The target was the UPAR/Ly6 domain of pig (Sus scrofa) CD59 glycoprotein: LQCYNCINPAGSCTTAMNCSHNQDACIFVEAVPPKTYYQCWRFDECNFDFISRNLAEKKLKYNCCRKDLCNKSDATIS

Starting antibody Fv (heavy chain H:, light chain L:, each numbered sequentially): VH: EVQLVESGGGLVQPGRSLRLSCTASGFTLSDYWMDWVRQAPGKGLEWVAEISPGDDHIHTEYAESVKGRFTISRDDSKSIVYLQMNSLRTEDTALYYCTRDPFGPNSLSDIYGMDVWGKGTTVTVSS VL: DIQMTQSPSSVSASVGDRVTITCRASQSIRNYLNWYQQKPGKAPKLLIYKASSLQSGVPSRFSGSGSGTDFTLTISSLQPEDFASYFCQQRYSDIPTFGGGTKVEME

All structures and binding outcomes described here were predicted by computation, and none came from an assay.

## Candidate 1

Applied to the starting binder, H:Asp55Lys was predicted to be slightly beneficial for binding. This CDR-H2 position kept its backbone hydrogen bond to target Asp49, and H:His57 gained one to the same residue. Replacing a carboxylate near Asp49 with a positive charge probably eased repulsion. The candidate became the template, the design on which further mutations were made.

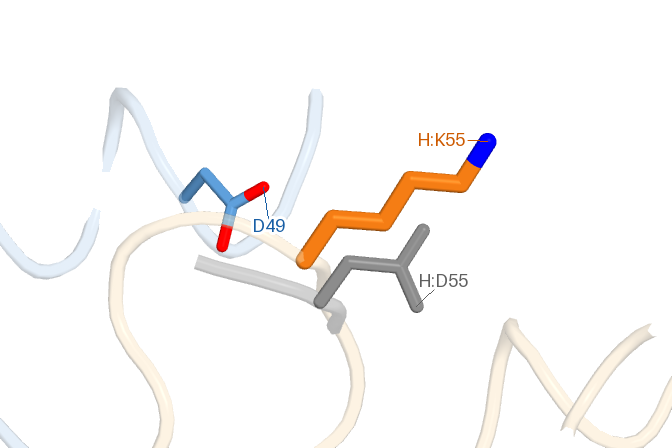
H:Asp55Lys beside target Asp49, with the old side chain in gray, the new one in orange and the target in blue. Here and below, any dashes link polar atoms that lie close in one sampled model; only those that persist from model to model count as bonds in the text.

## Candidate 2

In simulations of the complex, the H:Ser52Tyr/H:Gly104Met/L:Arg91Gln variant was predicted to bind about as favorably as the template, which was kept. L:Gln91 removed a positive charge near target Lys59. However, H:Tyr52 lay against target Lys58 where serine had met Phe48, and H:Pro53 also lost Phe48, so gains and losses may have cancelled.

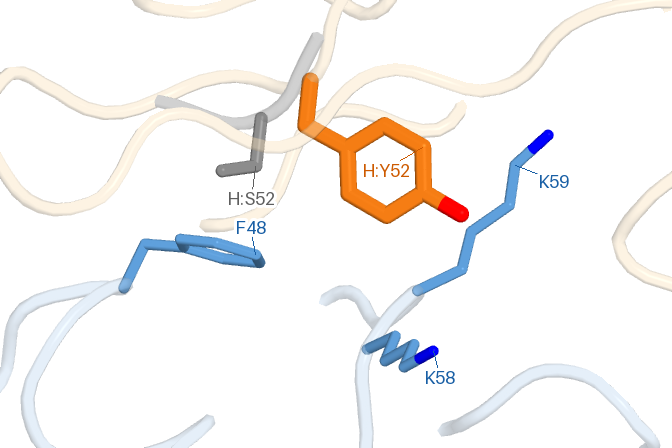
H:Ser52Tyr with target Phe48, Lys58 and Lys59.

## Candidate 3

The substitution set H:Phe103Pro/H:Leu108Asn was predicted to fall far short of the template and was discarded. In the template's CDR-H3, H:Phe103 covered target Val32, Lys59, Leu60 and Lys61, while H:Leu108 met Phe28 and Asn63. The variant could not be placed reliably, so lost hydrophobic packing was only a plausible explanation.

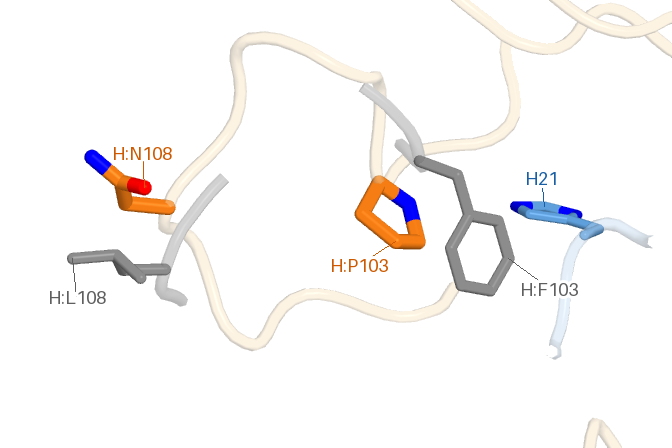
H:Phe103Pro/H:Leu108Asn near target His21, with the old binder overlaid on the new pose.

## Candidate 4

Applied to the template, H:His59Glu/H:Phe103Tyr was predicted to be neutral for binding and was not adopted. H:Glu59 still rested on target Lys58 but formed no salt bridge. H:Tyr103 preserved the phenylalanine's contacts, suggesting that this site had room for a hydroxyl on the ring.

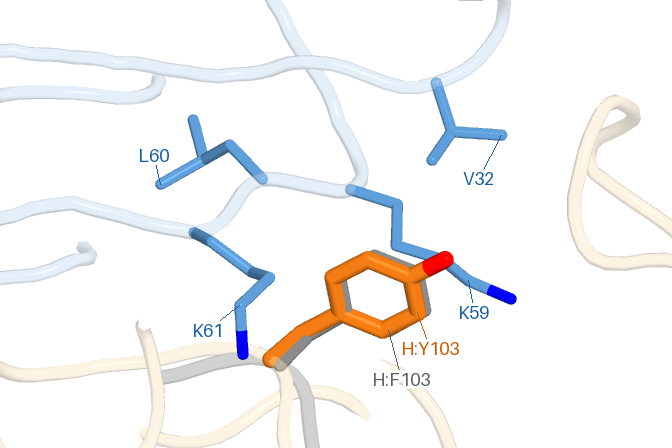
H:Phe103Tyr with target Val32, Lys59, Leu60 and Lys61.

## Candidate 5

In simulations, the H:Pro53His/L:Ser93Ile variant was predicted to bind far less favorably than the template and was dropped. H:Pro53 had sat against target Phe48, whereas L:Ser93 had only grazed Val32. Histidine may have been too bulky beside Phe48, but no dependable pose emerged and neither mutation was tested alone.

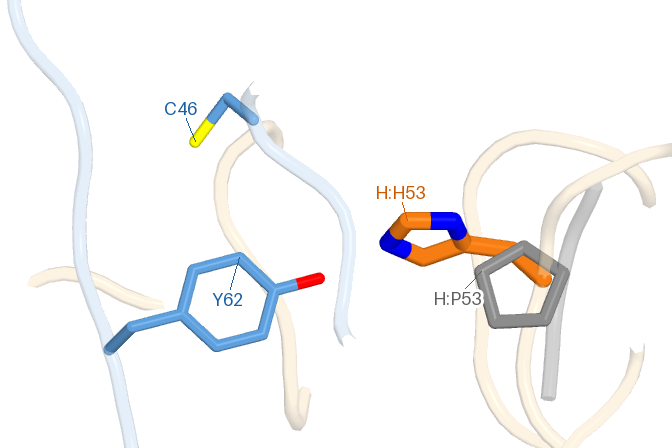
H:Pro53His near target Cys46 and Tyr62, with the old binder overlaid on the new pose.

## Candidate 6

The set H:Asp56Glu/H:Pro105Thr/H:Tyr112Trp was predicted to outperform the template and replaced it. H:Asp56 had lain near the like-charged target Asp49, whereas the longer glutamate formed a salt bridge with Arg53. H:Thr105, which has the amide hydrogen that proline lacks, exchanged packing on target Tyr62 for a main-chain hydrogen bond, and H:Gly104 paired similarly with Leu60. H:Trp112 gave up a hydrogen bond to target Glu30 but spread across Glu30, Val32 and Lys61. Any of these changes could have contributed.

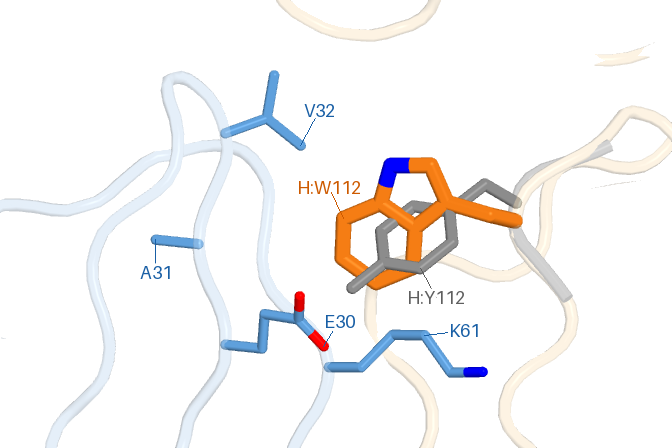
H:Tyr112Trp with target Glu30, Ala31, Val32 and Lys61.

## Candidate 7

Applied to this template, H:His57Tyr/H:Phe103Trp/L:Asn31Phe was predicted to be strongly detrimental to binding and was rejected. H:Tyr57 engaged target Arg53, while H:Glu56 lost its salt bridge to that residue. H:Trp103 kept the phenylalanine's partners and added target Lys61, and position L:31 still made no steady contact. These contacts did not explain so large a decline.

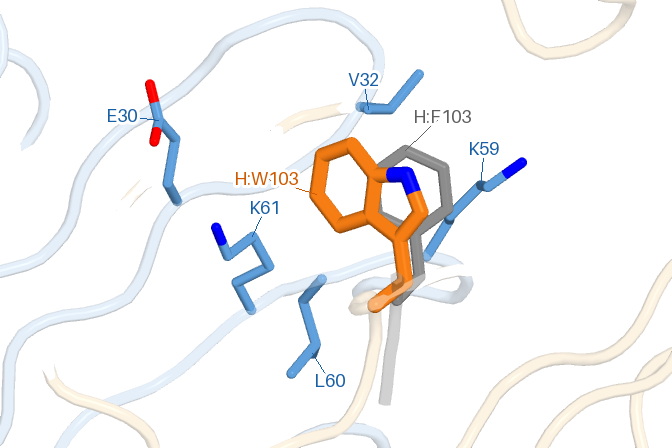
H:Phe103Trp with target Glu30, Val32, Lys59, Leu60 and Lys61.

## Candidate 8

In simulations, the H:Trp33Phe/H:Asn106Val/L:Arg30Gly variant had about the same computed affinity as the template and was set aside. The smaller CDR-H1 ring retained target Phe48 and Lys59 but not Lys58. H:Val106 stayed on target Tyr62 without the asparagine's hydrogen bond to Asn63, and L:Gly30 lost only a marginal contact with Pro34. New hydrogen bonds from H:His57 and H:Ser107 may have compensated.

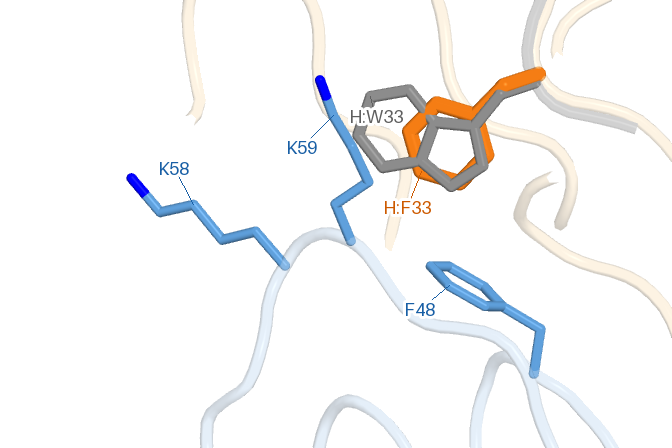
H:Trp33Phe with target Phe48, Lys58 and Lys59.

## Candidate 9

The pair H:Phe103Pro/L:Ser93Thr was predicted to underperform the template and was not kept. H:Pro103 lost the aromatic ring's contacts with target Val32, Lys59 and Leu60, and the neighboring main-chain bonds to Leu60 and Tyr62 disappeared. L:Thr93 skimmed target Val32 as serine had. Disruption of CDR-H3 seemed the likelier cause, although the proline was not tested alone.

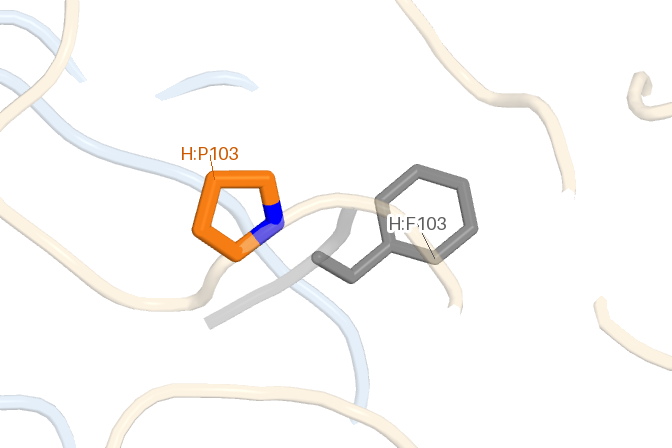
H:Phe103Pro, with the old binder overlaid on the new pose.

## Candidate 10

Applied together, H:His57Gln/H:Asn106Glu/H:Trp112Tyr were predicted to be highly detrimental to binding, and the template stood. The mutations removed the tryptophan spanning target Glu30, Val32 and Lys61, put a charge where H:Asn106 had bonded to Asn63, and changed a residue that scarcely reached Arg53. Without a reliable pose, the cause remained unresolved.

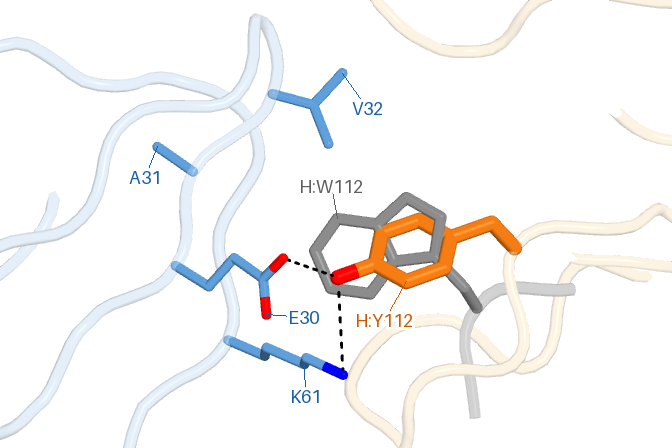
H:Trp112Tyr with target Glu30, Ala31, Val32 and Lys61.

## Candidate 11

In simulations, the H:Trp33Phe/L:Ser93Thr/L:Asp94Leu variant was predicted to bind more favorably than the template and succeeded it. In CDR-L3, L:Asp94 had touched target Pro33 and made a backbone hydrogen bond to Lys59. Leucine instead lay against Val32, Lys58 and Lys59, plausibly suiting the valine and the lysines' aliphatic stems. H:Phe33 again kept target Phe48 and Lys59, L:Thr93 remained peripheral, and H:Asp101 gained a salt bridge to Lys59. Only the leucine had not been tried before, but its effect was not isolated.

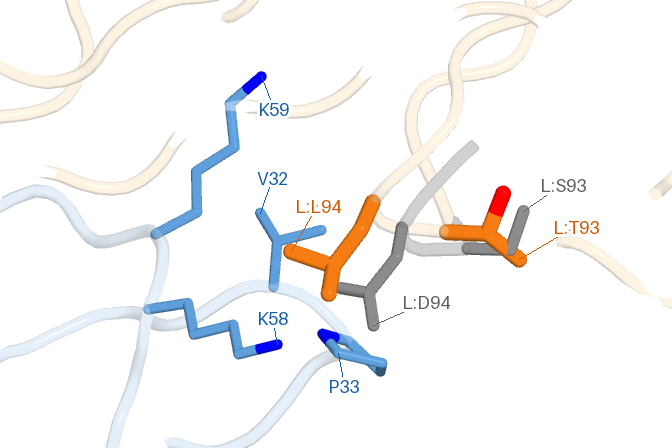
L:Ser93Thr/L:Asp94Leu with target Val32, Pro33, Lys58 and Lys59.

## Candidate 12

The set H:Thr105Val/H:Asn106Gly/H:Asp110Ser was predicted roughly to match the template, which remained. H:Ser110 removed a negative charge near target Glu30, and L:Lys50 gained a salt bridge to Asp74. Perhaps offsetting this, H:Val105 lost the main-chain bond to target Tyr62, and H:Gly106 traded bonds to Asn63 and Cys64 for a backbone bond to Tyr62.

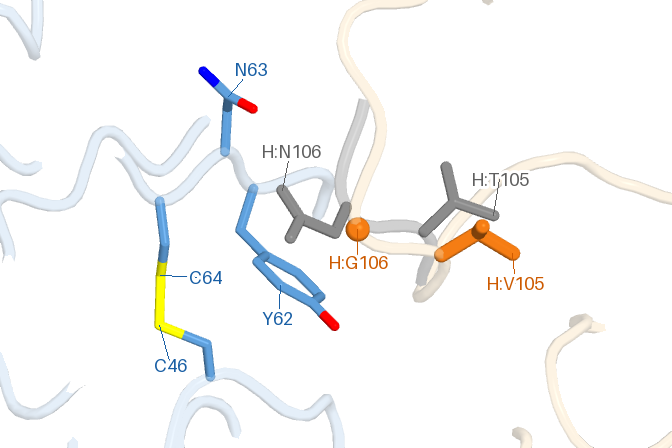
H:Thr105Val/H:Asn106Gly with target Cys46, Tyr62, Asn63 and Cys64.

## Candidate 13

Applied to the template, H:Asn106Val/H:Leu108Ile was predicted to be neutral for binding and was not carried forward. H:Ile108 reached beyond target Asn63 to Phe28, Lys61, Tyr62 and Ala75, and paired with the Tyr62 backbone. Meanwhile H:Thr105 and H:Ser107 lost their bonds to that backbone, and H:Val106 lacked the asparagine's hydrogen bonds. Broader packing apparently only made up the loss.

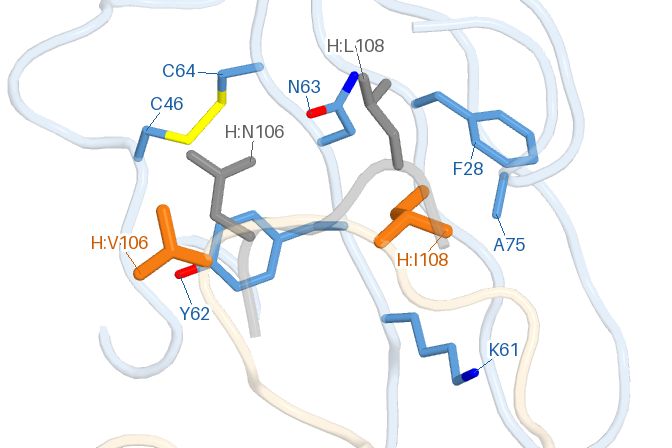
H:Asn106Val/H:Leu108Ile with target residues including Phe28, Lys61, Tyr62, Asn63 and Ala75.

## Candidate 14

In simulations, the H:His57Arg variant was predicted to bind about as favorably as the template, which was retained. Histidine had hydrogen-bonded to target Asp49 and Arg53, whereas arginine merely brushed Asp49. The similar outcome suggested that those bonds contributed little on balance.

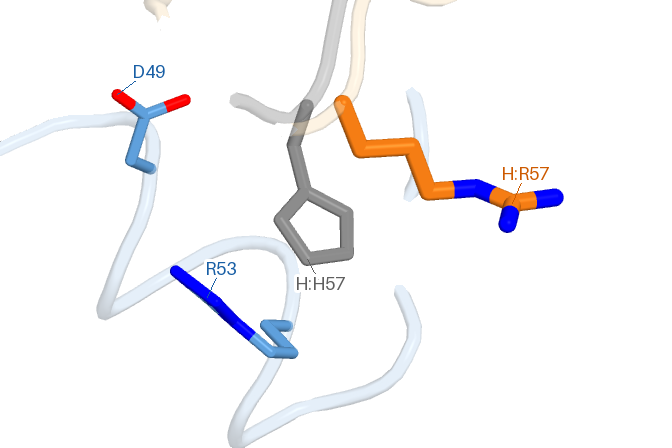
H:His57Arg with target Asp49 and Arg53.

## Candidate 15

The pair H:Pro53Ala/H:Ser109Thr was predicted to outperform the template and took its place. H:Ala53 maintained contact with target Phe48 using a smaller, less constrained residue. H:Thr109 kept the backbone hydrogen bond to target Lys61 and added a side-chain one. H:Glu56 and L:Leu94 gained backbone bonds to target Asp49 and Lys59, respectively, while H:Asp101 lost its salt bridge. The two mutations' contributions could not be separated.

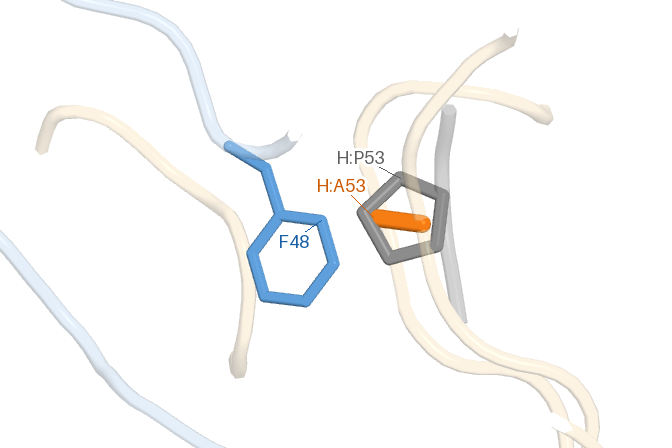
H:Pro53Ala with target Phe48.

## Candidate 16

Applied to this template, H:His59Asn was predicted to be neutral for binding and was not adopted. Histidine had lain against target Phe48 and Lys58, while asparagine hardly reached Lys58. As glutamate had also been tolerated in candidate 4, the ring appeared dispensable.

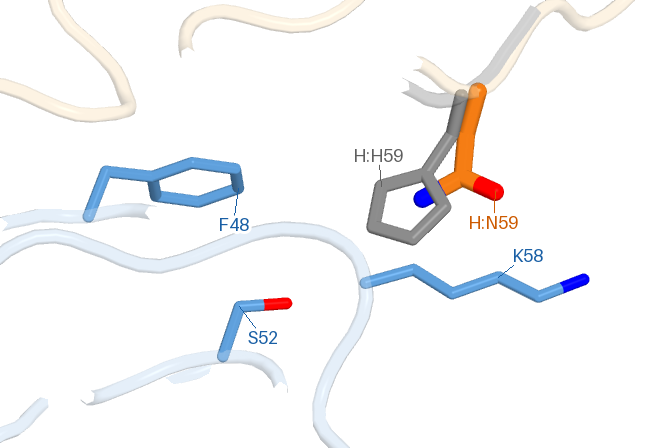
H:His59Asn with target Phe48, Ser52 and Lys58.

## Final design and target preferences

The best design was candidate 15: VH: EVQLVESGGGLVQPGRSLRLSCTASGFTLSDYFMDWVRQAPGKGLEWVAEISAGKEHIHTEYAESVKGRFTISRDDSKSIVYLQMNSLRTEDTALYYCTRDPFGTNSLTDIWGMDVWGKGTTVTVSS VL: DIQMTQSPSSVSASVGDRVTITCRASQSIRNYLNWYQQKPGKAPKLLIYKASSLQSGVPSRFSGSGSGTDFTLTISSLQPEDFASYFCQQRYTLIPTFGGGTKVEME

It carried H:Trp33Phe/H:Pro53Ala/H:Asp55Lys/H:Asp56Glu/H:Pro105Thr/H:Ser109Thr/H:Tyr112Trp and L:Ser93Thr/L:Asp94Leu. It was predicted to bind far better than the starting Fv, and its interface was modelled with moderate confidence.

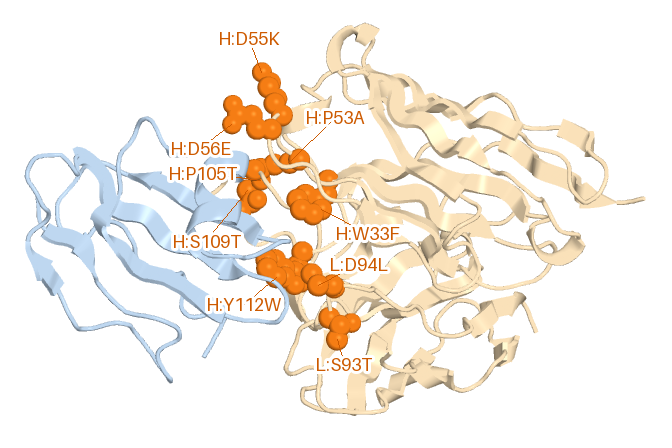
The final complex, with the target in pale blue, the binder in pale orange and side chains that differ from the start as orange spheres.

The predictions favored a CDR-H3 that ran along the target strand from Leu60 to Cys64, pairing with its backbone through H:Gly104, H:Thr105 and H:Ser107, with the polar H:Thr109 bonded to Lys61. Around target Val32 and the nearby lysines, they favored hydrophobic side chains: phenylalanine at H:103 (tyrosine appeared tolerated), tryptophan at H:112 and leucine at L:94. H:Glu50 and H:Glu61 supplied countercharges to target Lys59 and Lys58.

At the target helix, the preferred designs met Phe48 with an aromatic ring at H:33 and small residues at H:52 and H:53. Near target Asp49 they had lysine at H:55 and glutamate at H:56 in place of aspartates. Of the adopted mutations, only H:Asp55Lys was tested alone, so the other preferences rested on combinations.

The predictions argued most consistently against proline at H:103. Sets containing H:Trp103, H:His53 or H:Glu106 also fared much worse, though the responsible mutations were not established. The single mutations at H:57 and H:59 made little difference, and added packing brought no predicted gain when it displaced existing hydrogen bonds to the strand.